Side-chain swaps in a minibinder against a Clostridium IrrE-like protein

The target was an IrrE N-terminal-like domain-containing protein from Clostridium.

Target sequence: MNKYEKLISEAQKQRIEVIEINLGTDKPCGKCIDNMIFINSRINIKDKYCILAEELGHYHLTVGNITNQSKIENRKQECIARRWSNRKLVRILDIIRAHEAGTRNRYELAEFIGVSESFLDECINYYKAKYGTCFTIDNYTVYFEPTLGIVKMF

Starting binder sequence: MESLKSKLNSIEFRRELYEYLEPGIKAFVEYMKKKGIVDPDYSTELLVDVVKDTVDDMIEEYLRRR

All structures and effects described here came from computational prediction, not measurement, and real binding may differ.

The first candidate combined I11Y, D41S, E45S and D56I. Binder I11 lay against target I96, I137, D138 and Y140, D41 grazed a target loop, E45 rested on target Q14 and H60, and D56 bonded to target K130 and Y131. Relative to the starting design, the swaps made a much poorer predicted binder. It had no reliable placement on the target, so new contacts could not be read. Tyrosine may have been too bulky for the isoleucine's site.

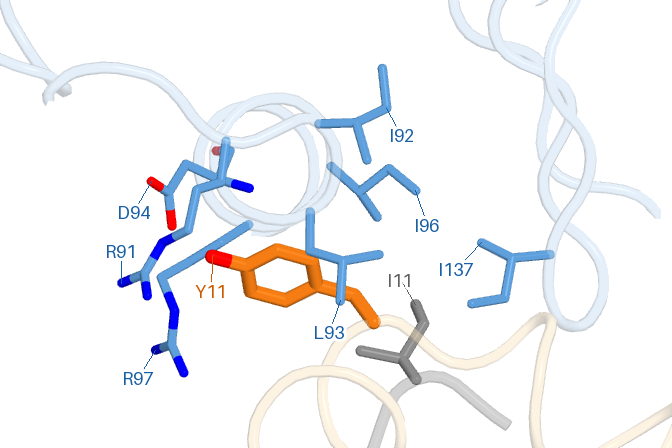
I11Y overlaid on the earlier pose near target L93, I96 and I137, with the old side chain gray, the new one orange and target residues blue. Each close-up shows one of several predicted models, with close polar atoms joined by dashes; some don't hold up in repeat predictions, and the text doesn't count them.

The next candidate applied S10T, R15H, E60H and R64Y to the starting design. Binder R15 hydrogen-bonded to the backbone of target L93, E60 lay against target Y131 and F135, and S10 and R64 made only glancing contact. The resulting binder was predicted to grip less firmly. Its position was uncertain, though the histidines may have lacked the reach or charge of the residues they replaced.

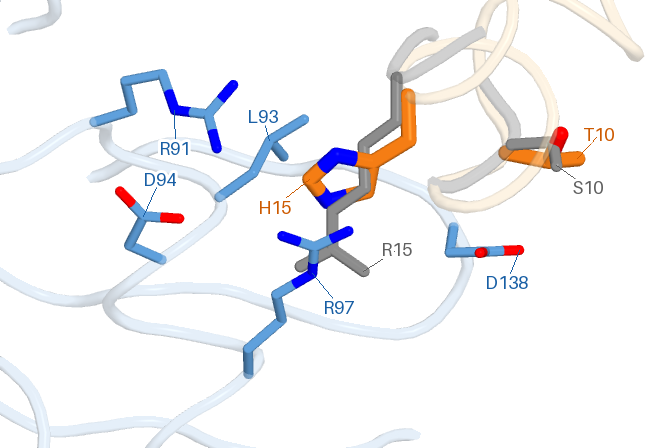
R15H and S10T near target L93, R97 and D138.

Candidate three carried N9L, E45Q, D49L and D56E. Binder N9 hydrogen-bonded to target D138, E45 touched target Q14 and H60, and D49 and D56 formed salt bridges with target R87 and K130, respectively. The computed consequence for complex formation was a large loss, with no dependable pose. Removing acids beside a basic stretch of the target was one plausible cause.

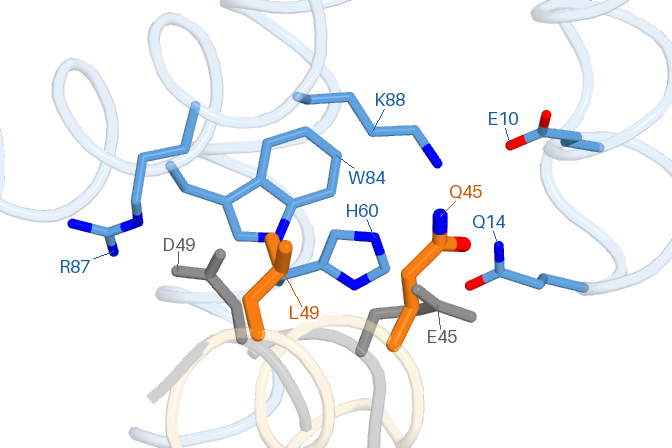
E45Q and D49L overlaid on the earlier pose near target H60, W84 and R87.

Candidate four introduced L8T, R14H and L46E. Binder L8 had no lasting target contact, R14 leaned on target L93 and I137, and L46 sat against target H60 and L61. Relative to the running best, the swaps greatly weakened the modelled association. No clear arrangement emerged, but placing a carboxylate in the leucine's largely nonpolar surroundings was probably costly.

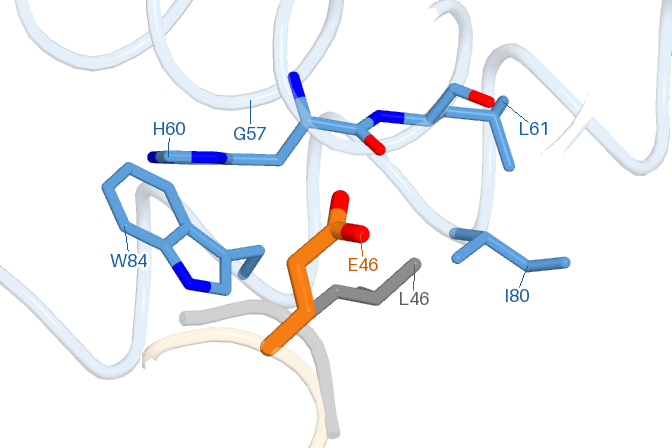
L46E overlaid on the earlier pose near target H60, L61 and W84.

In candidate five the swaps were R15K, E45K, L46V and D56E. Binder R15 had contacted target L93, E45 and L46 had both met target H60, and D56 had paired with target K130. The prediction suggested far poorer binding and left the geometry unresolved. Lysine at 45 may have been repelled by target K88, and valine may have underfilled the space at 46.

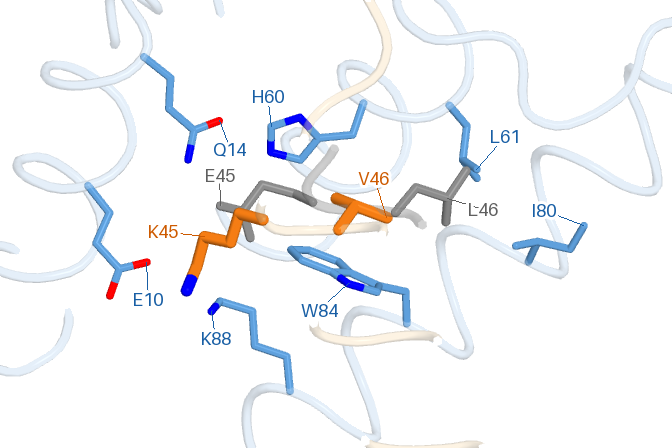
L46V and E45K near target H60, L61 and K88.

Candidate six brought together R14K, E45M and E60L. Binder R14 touched target L93 and I137, E45 touched target Q14 and H60, and E60 touched target Y131 and F135. With these swapped in, the binder ended up much weaker in prediction. Without a trustworthy pose, contacts could not show which swap was responsible.

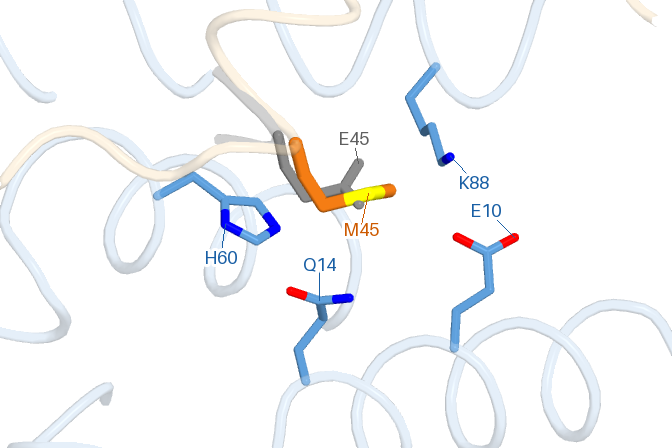
E45M near target E10, Q14, H60 and K88.

Candidate seven comprised R15Y, D39L, S43T and L46H. Binder R15 bonded to the backbone of target L93, D39 brushed target T67, S43 hydrogen-bonded to target H60, and L46 lay on target H60 and L61. The swaps made a poorer predicted binder than the running best, with no settled placement. Losing the arginine's hydrogen bond or making position 46 more polar could have contributed.

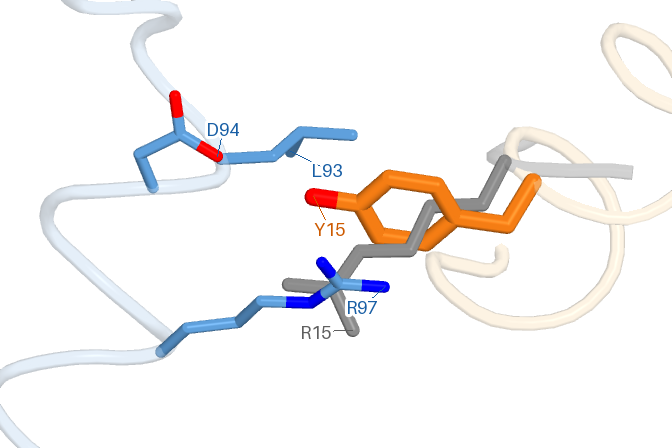
R15Y near target L93, D94 and R97.

Candidate eight carried S10N, I11N and D53Y. Binder S10 skimmed target I137 and D138, and I11 nestled against them. Binder D53 formed salt bridges with target R87 and K130 and a hydrogen bond with target Y126. This yielded a binder expected to grip far less firmly. Its contacts were unreadable, but polar asparagine probably suited the hydrophobic site at 11 badly; the tyrosine's share was unknown.

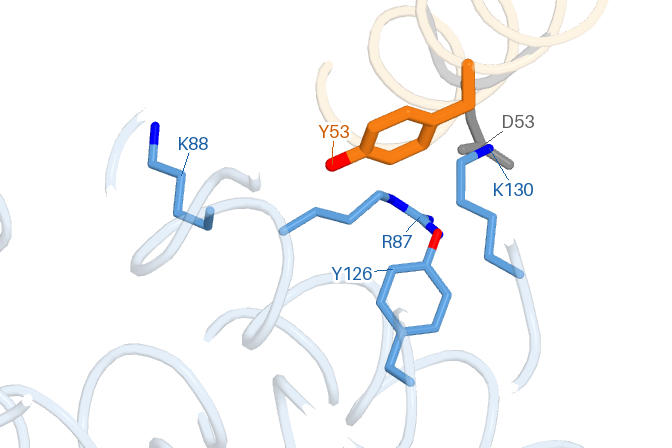
D53Y overlaid on the earlier pose near target R87, Y126 and K130.

Candidate nine combined N9S, D41E, E45D and R64I. Binder N9 rested on target I137 and bonded to the backbone of target D138, E45 met target Q14 and H60, and D41 and R64 were peripheral. For complex formation, the predicted result was a large loss. No reliable structure explained it, although shorter side chains at 9 and 45 may have given up packing.

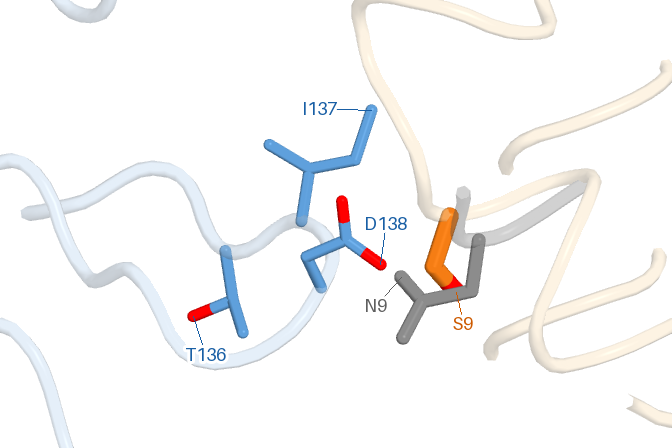
N9S overlaid on the earlier pose near target T136, I137 and D138.

Candidate ten applied Y42E, E45M, L46Y and D53W to the starting design. Binder Y42 lay on target G64, E45 on target Q14 and H60, and L46 on target H60 and L61, while D53 bonded to target R87, Y126 and K130. The swaps greatly strengthened the predicted association, and this candidate became the running best.

Binder E42 now hydrogen-bonded to the backbone of target N65, I66 and T67 and to the T67 side chain, as suits a carboxylate facing a loop's exposed amides. Binder M45 reached target E10, L56, H60, W84 and K88, and its backbone bonded to target Q14. Binder Y46 met target H60, T67 and W84, while W53 lay against target W84, R87 and K88. Nonpolar packing around W84, together with the loop bonds, probably outweighed the lost D53 salt bridges and the lost bond from binder R15 to target L93. No swap could be credited alone, and E45M had also appeared in the much weaker sixth candidate.

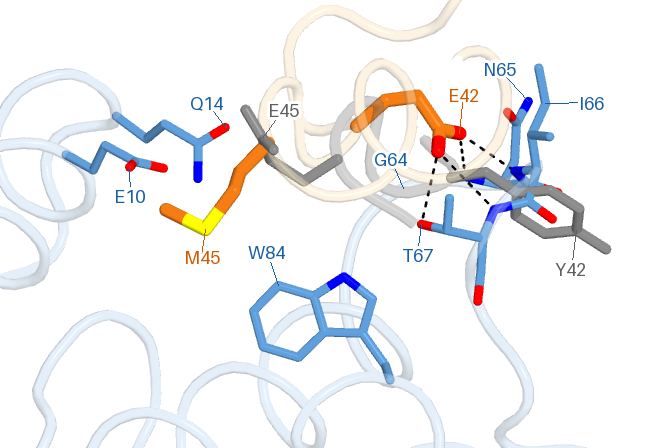
E45M and Y42E near target Q14, W84 and the loop from G64 to T67.

Candidate eleven added I11V, P40E and D56E to that design. Binder I11 touched target L93, I96, I137, D138 and Y140, P40 had no persistent contact, and D56 now paired with target R87. The calculation suggested better binding, and these swaps were carried forward into the running best.

Binder V11 gave up target I96 but kept the other contacts, E56 retained the salt bridge, and E40 found no stable partner. Binder R15 regained its bond to target L93, lay against target R97 and paired with target E100. The smaller valine may have let that helix settle differently, though this was not isolated. D56E had earlier appeared in weaker candidates, so its own effect remained unclear.

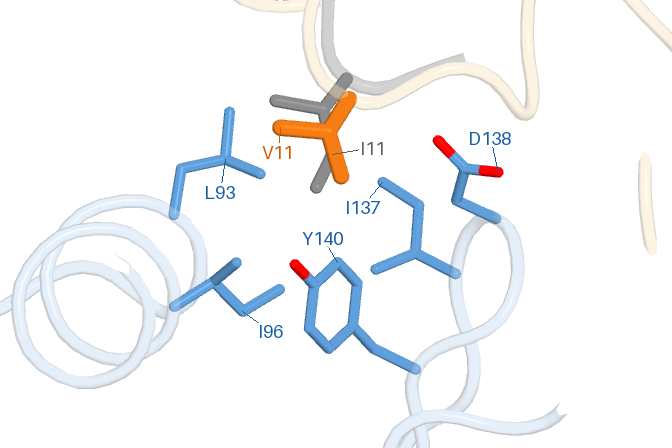
I11V near target L93, I96, I137 and Y140.

Candidate twelve introduced T44S, K52P and E60D. The backbone of binder T44 bonded to target Q14, K52 sat near the likewise positive target R91, and E60 contacted target Y131 and F135. With these in place, the binder came out much weaker in the model. Binder S44 only grazed Q14, D60 kept Y131 but lost F135, and N9 and R15 lost hydrogen bonds to the target backbone. Proline removed a possible repulsion but probably disturbed the helix carrying binder M45, Y46 and W53.

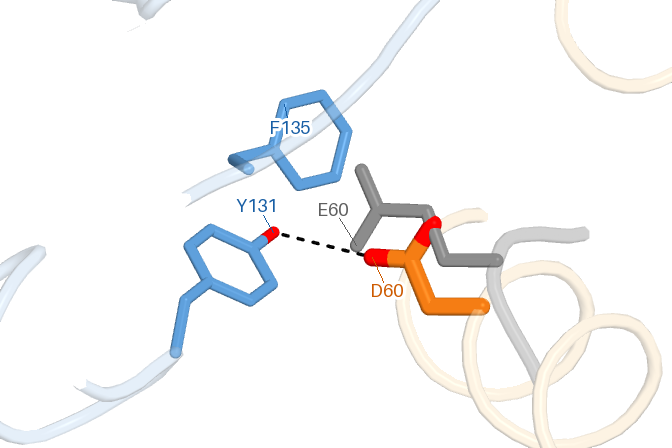
E60D near target Y131 and F135.

Candidate thirteen carried R14L, Y18S, Y46S and L47I. Binder R14 rested on target I137, Y18 on target L93, Y46 on target H60, T67 and W84, and L47 on target T67. Relative to the running best, this was a far poorer predicted binder, and it could not be placed with confidence. Trading aromatic rings for serines likely removed packing from separate parts of the interface.

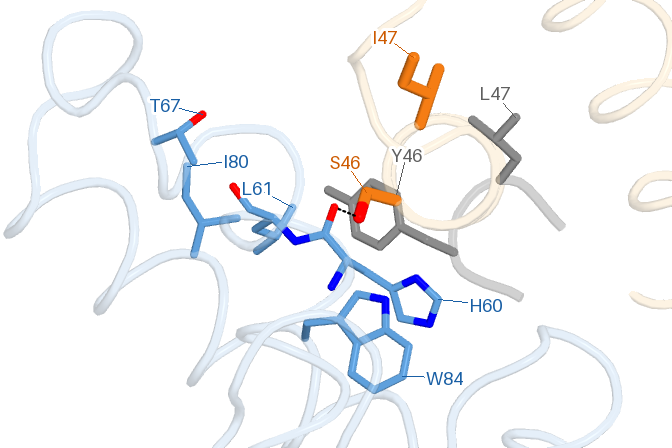
Y46S and L47I near target H60, T67 and W84.

Candidate fourteen combined R15E, M45V and Y46L. Binder R15 engaged target L93, R97 and E100, while M45 and Y46 shared target H60 and W84. The resulting binder was expected to grip much less firmly than the running best. Binder V45 touched only target Q14 and H60, L46 kept only H60, and D39 and E42 lost hydrogen bonds to the target loop. Binder E15 gained salt bridges with target R91 and R97, which apparently could not offset those losses, including the packing on W84.

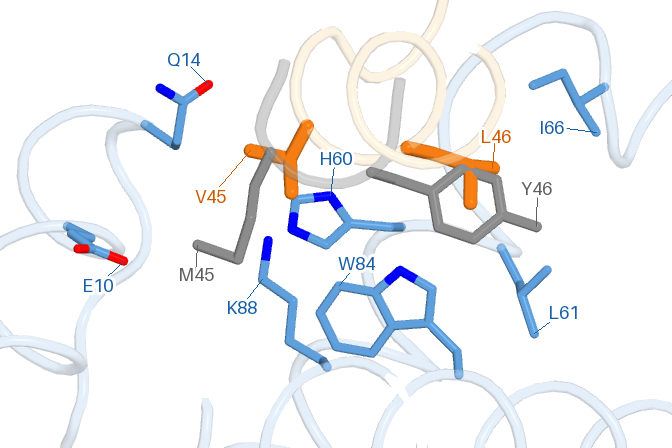
M45V and Y46L near target Q14, H60 and W84.

In candidate fifteen the swaps were N9V, D41H, M45T and W53S. Binder N9 bonded to target D138, D41 skimmed target V63 and G64, and M45 and W53 both pressed on target W84 and K88. The modelled effect on complex formation was a large loss, leaving no credible pose. Small polar residues at 45 and 53 presumably could not cover the tryptophan and the neighbouring lysine's hydrocarbon stem.

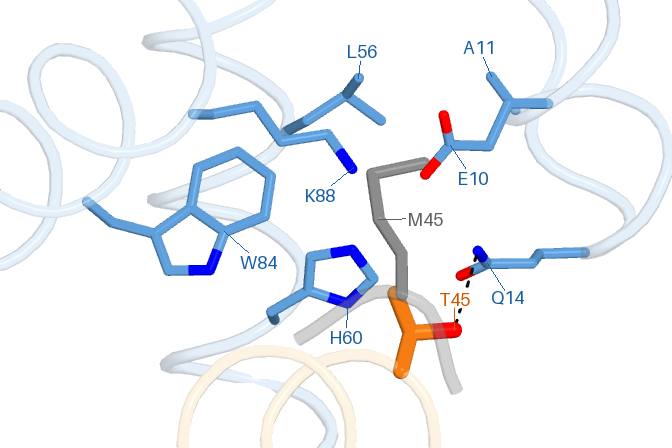
M45T near target L56, H60, W84 and K88.

Candidate sixteen made the loop swaps D39S, D41E and S43D. Binder D39 bonded to the backbone of target N65, D41 made only light contact, and S43 hydrogen-bonded to target Q14 and H60. Relative to the running best, the swaps weakened the predicted association. Binder S39 and E41 had no lasting contacts, while D43 kept H60 and touched target Y59 and G64 but lost Q14. Binder V38 and E42 also lost contacts with the target loop, suggesting that the facing loops fitted less well.

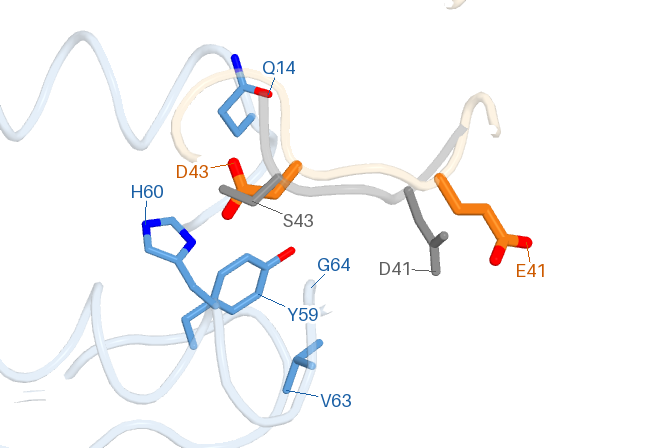
S43D and D41E near target Q14, Y59, H60 and G64.

The best design overall was candidate eleven, carrying I11V, P40E, Y42E, E45M, L46Y, D53W and D56E. It was predicted to bind far better than the start, with a confidently modelled interface.

Final binder sequence: MESLKSKLNSVEFRRELYEYLEPGIKAFVEYMKKKGIVDEDESTMYLVDVVKWTVEDMIEEYLRRR

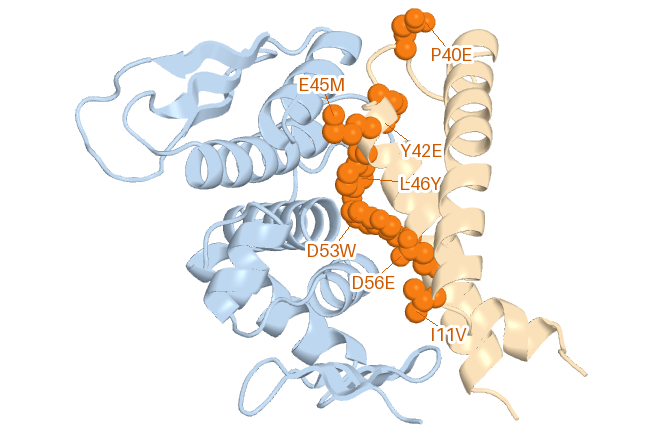
The final complex, with the target pale blue, the binder pale orange and side chains that differ from the start as orange spheres.

Because swaps always came in groups, preferences at single positions were inferences. The predictions favored large nonpolar or aromatic side chains around target H60, W84 and K88, supplied by binder M45, Y46 and W53. They favored hydrogen-bond acceptors, binder D39 and E42, facing the target backbone from N65 to T67, with serine at 43 beside target Q14 and H60. Near target I137 and D138, they favored asparagine at binder 9 and a compact hydrophobic residue at 11, with arginine at 15 reaching target E100. Binder acids at 49, 56 and 57 complemented target K88, R87 and K130, and glutamate at 60 reached target Y131 and F135. The changes to avoid, by these predictions, were small or charged residues at 45 and 46, a small residue at 53, a bulky or polar one at 11, and proline within the helix that faced target W84.